Researcher: The target is an ACT domain-containing protein from Bacillaceae: MEIEILGYDRRGLLNEVLQAVNETKTNISSVSGKSDRNKVATIHMAIFIQNINHLHKVVERIKQIKDIYSVRRFMN

The starting binder is a nanobody, numbered sequentially along its chain: EVQLVESGGGLVQTGGSLRLSCTASGSISSFFFMGWYRQVPGTQYELVAGILSNGNMFYEDSVKGRFTISRDNAKNTLYLQMNSLKPEDTGMYYCAGNLKRTKKESWGQGTQVTVSS

Where does it sit?

Modeller: Against a target helix bearing Leu14, Asn15, Leu18, Gln19 and Asn22, and a strand around Val31. These structures and binding effects are computed, so treat them as plausible guesses, not measurements. Each step substitutes binder residues in the best design so far, the reference.

Researcher: Take Leu52Phe+Leu99Asp. Leu52 in CDR2 grazes target Ile28, and Leu99 in CDR3 grazes target Gln19. Stronger or weaker?

Modeller: Predicted weaker. No reliable pose emerges, and such light contacts don't explain why.

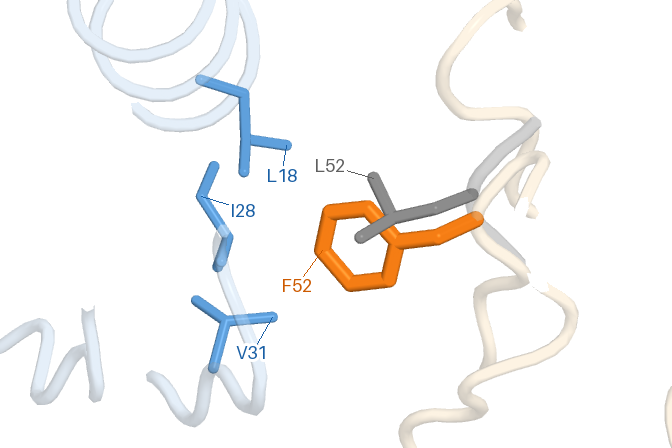
Leu52Phe near target Leu18, Ile28 and Val31, with the old side chain gray, the new orange and target residues blue. Only one of the repeated predictions is pictured each time, with dashes for its possible hydrogen bonds; some don't hold up in repeat predictions, and the text doesn't count them.

Researcher: I only have budget for improvements. Does Asn54Asp+Ala96Ser qualify? Asn54 in CDR2 has no steady contact; Ala96 in CDR3 brushes target Asn15.

Modeller: It qualifies; predicted binding rises, making this the reference. Asp54 remains unengaged, while Ser96 hydrogen-bonds to Asn15. A small hydroxyl plausibly suits that amide, though the pair changes together.

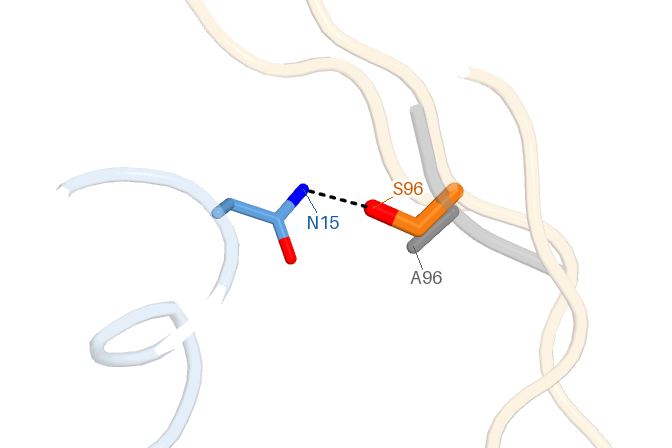
Ala96Ser beside target Asn15.

Researcher: Does Leu52Met+Lys103Arg enhance binding? Leu52 skims Ile28, and Lys103 in CDR3 forms a salt bridge with target Glu23.

Modeller: No, predicted binding is about unchanged, so the reference stays. Met52 still skims Ile28. Arg103 keeps the bridge and meets target Gln19, but nears the like-charged target Arg61, perhaps offsetting any gain.

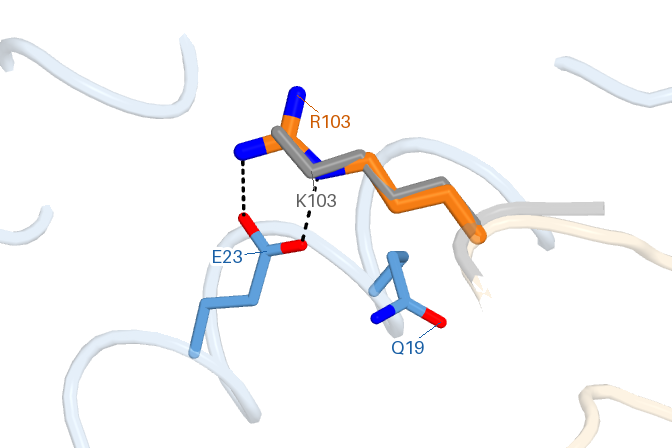
Lys103Arg with target Gln19 and Glu23.

Researcher: Does Phe32Val+Leu52Ile improve binding? Phe32 in CDR1 rests on target Leu18, Gln19 and Asn22; Leu52 is at Ile28's edge.

Modeller: No, the prediction is far worse, without a dependable pose. Valine is probably too short to cover the helix as the ring does.

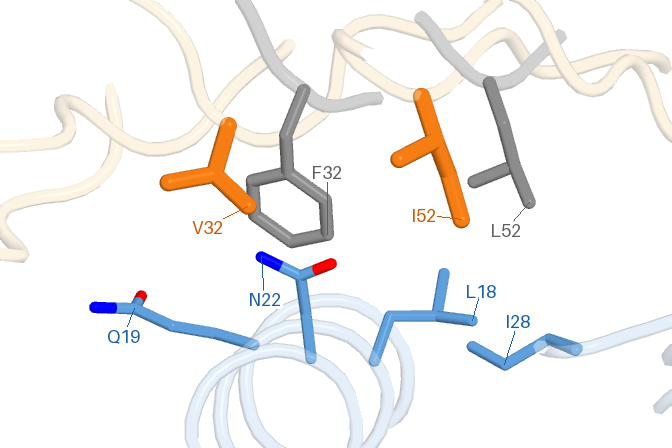
Phe32Val+Leu52Ile near target Leu18, Gln19, Asn22 and Ile28.

Researcher: Is binding lower or higher after Phe32Val+Asn98Leu? Phe32 covers that helix patch, and Asn98 in CDR3 hydrogen-bonds to target Asn15's side chain and backbone.

Modeller: Predicted much lower, with placement again uncertain. The ring is gone and leucine's side chain cannot hydrogen-bond; either loss could matter.

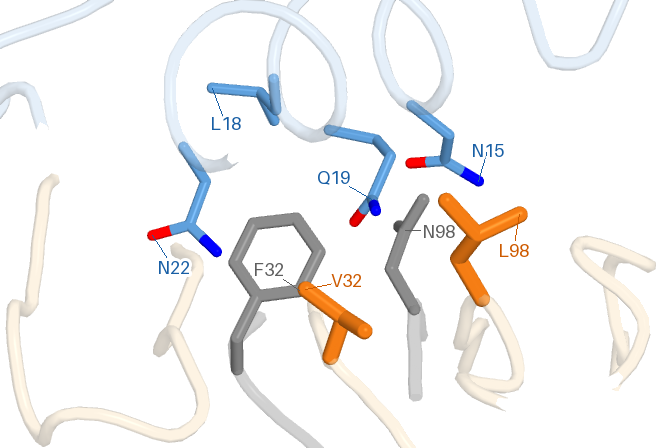
Phe32Val+Asn98Leu near target Asn15, Leu18, Gln19 and Asn22.

Researcher: Next, Ser96Asn+Leu99Met+Thr102Ile, all in CDR3. Ser96 bonds to Asn15, Leu99 brushes Gln19, and Thr102 has no steady partner. Stronger or weaker?

Modeller: Far weaker in the prediction, with no trustworthy pose. Asparagine may be too large for serine's spot, but the substitutions can't be separated.

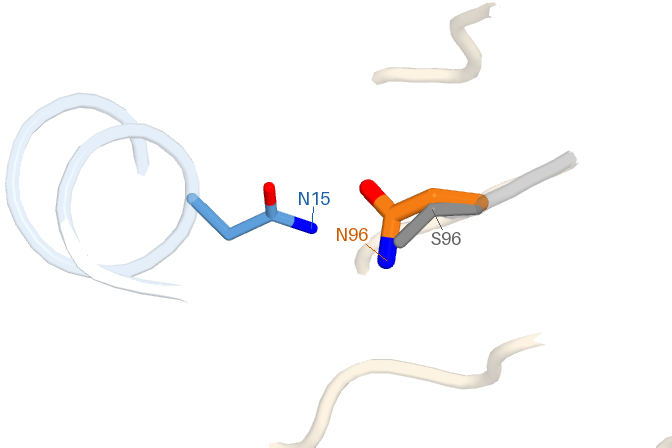
Ser96Asn laid onto the reference pose, beside target Asn15.

Researcher: Is Leu52Phe+Ser96Gln+Asn98Arg worth my budget? Leu52 grazes Ile28; Ser96 and Asn98 both bond to Asn15.

Modeller: It isn't; predicted binding falls sharply and the pose is unresolved. Longer side chains probably cannot reproduce those close-range hydrogen bonds.

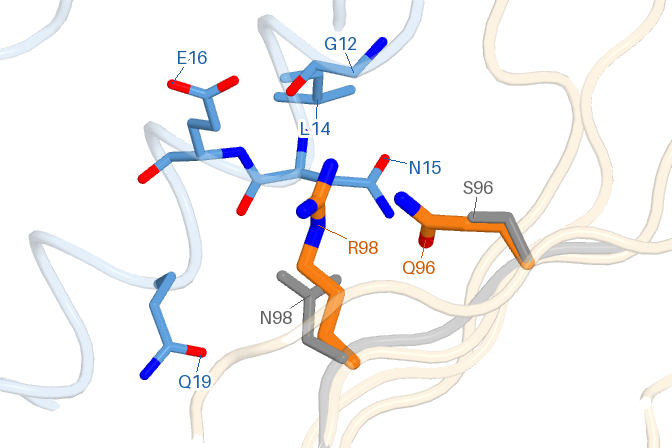
Asn98Arg and Ser96Gln laid onto the reference pose, around target Asn15 and its neighbours.

Researcher: Does Gly97Met+Asn98Tyr enhance binding? Gly97 in CDR3 lightly touches Asn15, which Asn98 holds.

Modeller: No, it greatly reduces predicted binding, leaving no credible pose. Both add bulk, and tyrosine likely cannot replace the amide's bonds.

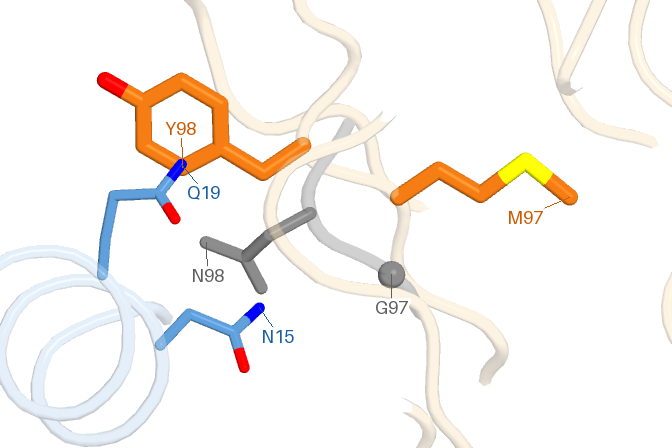
Asn98Tyr+Gly97Met near target Asn15 and Gln19.

Researcher: Does Leu52Ser+Leu99Arg improve binding? These leucines only skim Ile28 and Gln19, respectively.

Modeller: No, it is predicted worse. Ser52 loses contact, Arg99 merely brushes Gln19, and binder Tyr37 loses its bond to Asn15. Serine may be too small and polar for Ile28.

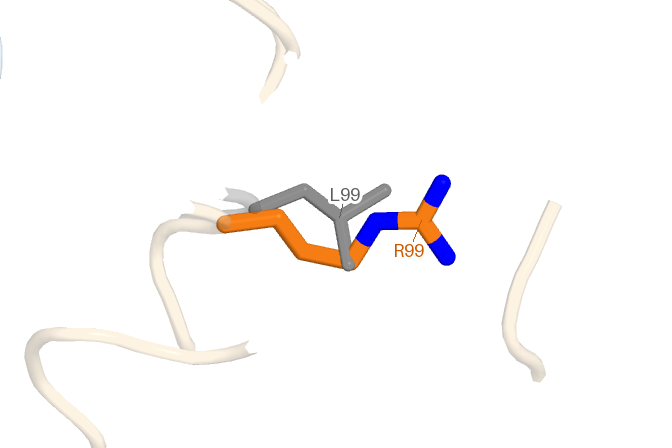
Leu99Arg, with no target residue close enough to draw.

Researcher: Lower or higher after Phe58Asp+Leu99Asp? Phe58 in CDR2 lies on target Ser29, Ser30 and Val31; Leu99 grazes Gln19.

Modeller: Predicted higher, and this becomes the reference. Asp58 hydrogen-bonds to Val31's backbone, while Asp99 stays peripheral. Binder Phe33 gains contact with Val31, though Lys103's salt bridge disappears. An exposed strand edge offers backbone bonding, which may favor a polar side chain.

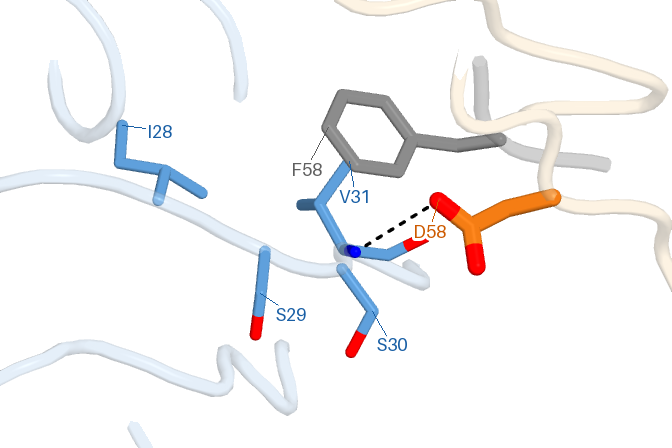
Phe58Asp along target Ile28 to Val31.

Researcher: Consider Leu52Ser+Asn56Leu in CDR2. Leu52 now packs against Ile28 and Ser29, and Asn56 bonds to Ser29's backbone. Stronger or weaker?

Modeller: Much weaker, as modelled. Ser52 has no steady partner, and Leu56 just brushes Ile28. Losing both packing and a hydrogen bond probably loosens the grip on the strand.

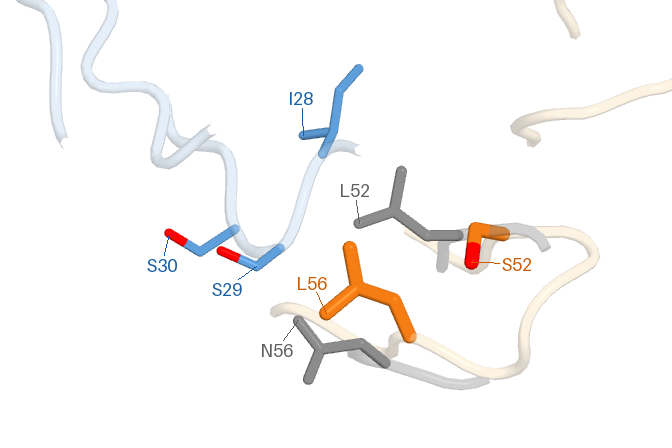
Leu52Ser+Asn56Leu near target Ile28, Ser29 and Ser30.

Researcher: Does Asp58Phe+Ser96Ala make my budget? Asp58 bonds to Val31's backbone, Ser96 to Asn15.

Modeller: It doesn't; predicted binding drops steeply. Phe58 lies along the strand again and Ala96 barely reaches Asn15. Both hydrogen bonds vanish, suggesting they matter despite new ones elsewhere.

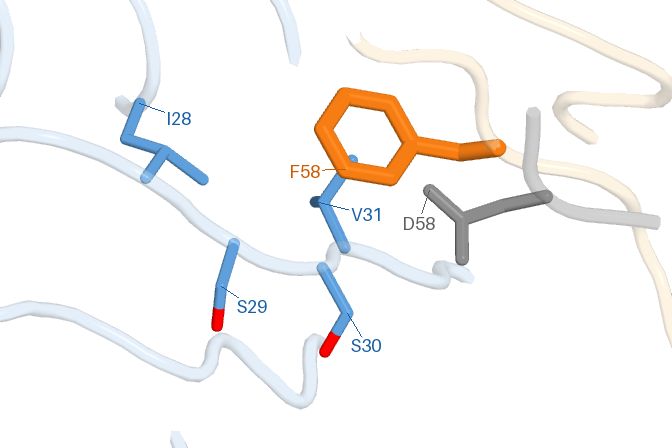
Asp58Phe along target Ile28 to Val31.

Researcher: Does Leu52Phe+Asp58Ser+Glu105Ser enhance binding? Leu52 contacts Ile28 and Ser29, Asp58 bonds to Val31, and Glu105 in CDR3 touches Asn15 near target Glu16.

Modeller: Yes, it enhances predicted binding and becomes the reference. Phe52 spans Ile28 and Val31, Ser58 keeps the backbone bond, and Ser105 touches Asn15 without repelling Glu16. In the binder's framework, Leu47 gains a backbone bond with target Gly33, and Trp107 bonds to Asn15. Fuller packing and less repulsion may both help. Phe52 featured in earlier losses, so context seems important.

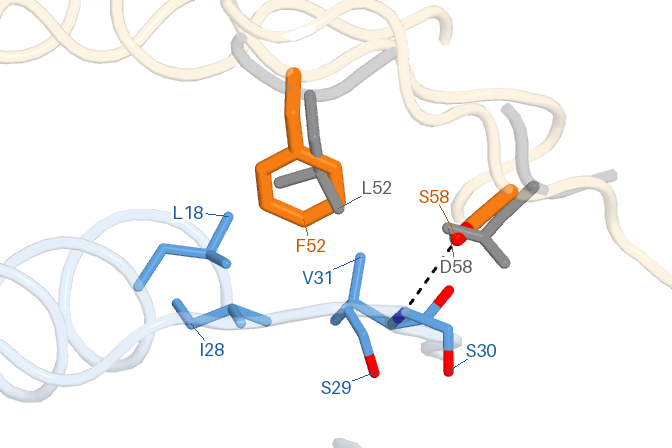
Leu52Phe and Asp58Ser near target Leu18 and Ile28 to Val31.

Researcher: Does Phe33Met+Phe52Met+Lys100His improve binding? Phe33 in CDR1 covers Leu18 and Val31, Phe52 covers Ile28 and Val31, and Lys100 in CDR3 grazes target Asn22.

Modeller: No, the prediction is much worse and the pose shifts. Met33 barely reaches Val31; Met52 and His100 lack steady contacts. Flexible methionines probably fill this hydrophobic patch less well than two rings.

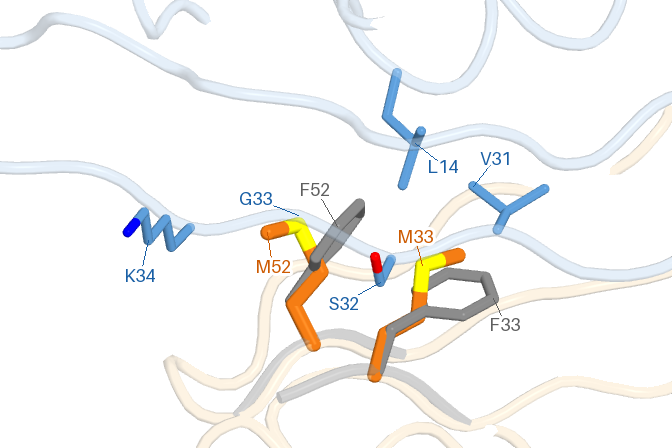
Phe52Met and Phe33Met, with the old binder laid onto the new pose, near target Leu14 and Val31 to Lys34.

Researcher: Lower or higher after Ser96Asn+Gly97Ile+Asn98Asp? Ser96 and Asn98 bond to Asn15, and Gly97 brushes it.

Modeller: Predicted far lower, with no settled pose. Added bulk may crowd Asn15, and aspartate lacks asparagine's hydrogen-bond donor.

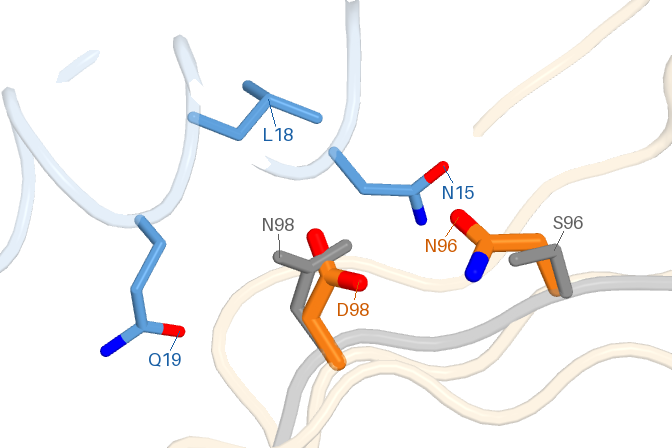
Asn98Asp and Ser96Asn laid onto the reference pose, near target Asn15, Leu18 and Gln19.

Researcher: Then Ser96Ala+Lys103Tyr. Ser96 bonds to Asn15; Lys103 now only skims Gln19 and Glu23. Stronger or weaker?

Modeller: Predicted weaker. Tyr103 rests on Glu23, but Ala96 and Trp107 make no bond to Asn15. New bonds elsewhere, including Tyr37's to Asn15, apparently don't compensate.

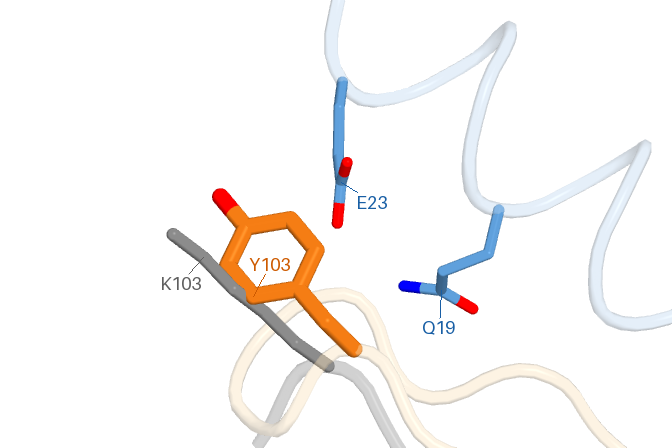
Lys103Tyr with target Gln19 and Glu23.

Researcher: Would Gly97Phe+Asp99Glu+Ser105Asp earn my budget? Gly97 brushes Asn15, Asp99 brushes Gln19, and Ser105 lies against Asn15.

Modeller: It wouldn't; predicted binding goes down. Those contacts persist, but Trp107's bond to Asn15 is lost. Bulk or charge nearby might disturb it; the cause is unclear.

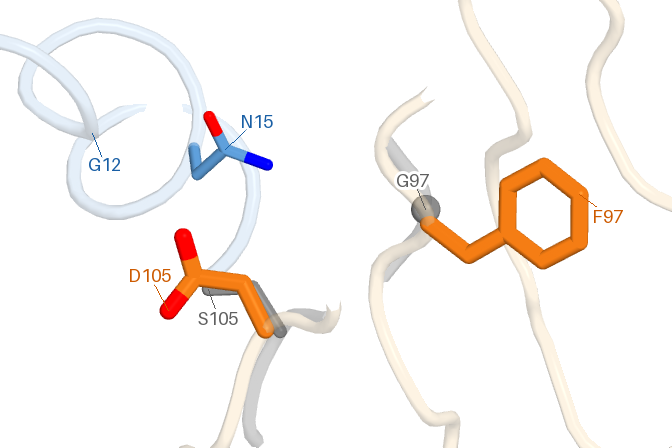
Ser105Asp and Gly97Phe near target Gly12 and Asn15.

Researcher: Which design comes out best?

Modeller: The one carrying Leu52Phe+Asn54Asp+Phe58Ser+Ala96Ser+Leu99Asp+Glu105Ser, with a confidently modelled interface and far better predicted binding than the start: EVQLVESGGGLVQTGGSLRLSCTASGSISSFFFMGWYRQVPGTQYELVAGIFSDGNMSYEDSVKGRFTISRDNAKNTLYLQMNSLKPEDTGMYYCSGNDKRTKKSSWGQGTQVTVSS

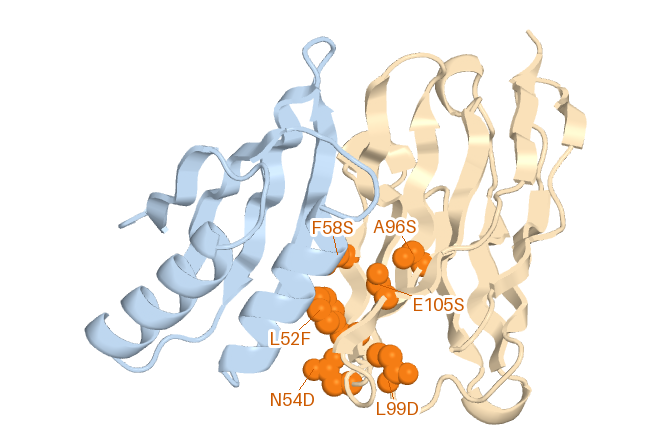
The final complex, target pale blue and binder pale orange, with side chains differing from the start as orange spheres.

Researcher: What does this target want from a binder?

Modeller: The predictions favor hydrogen bonds around target Asn15, from binder Ser96, Asn98 and Trp107. They favor aromatic rings at binder positions 32, 33 and 52, covering target Leu18, Ile28 and Val31, and a small polar residue at 58 to bond with the strand's backbone. Neutral serine at 105 appears to suit the vicinity of target Glu16. Framework Tyr37, Tyr45 and Leu47 add packing on target Leu14 and Arg11.

Avoid enlarging binder positions 96 to 98, replacing Asn98, removing Ser96's hydroxyl or giving up those rings. Since substitutions come in groups, each individual preference remains an inference.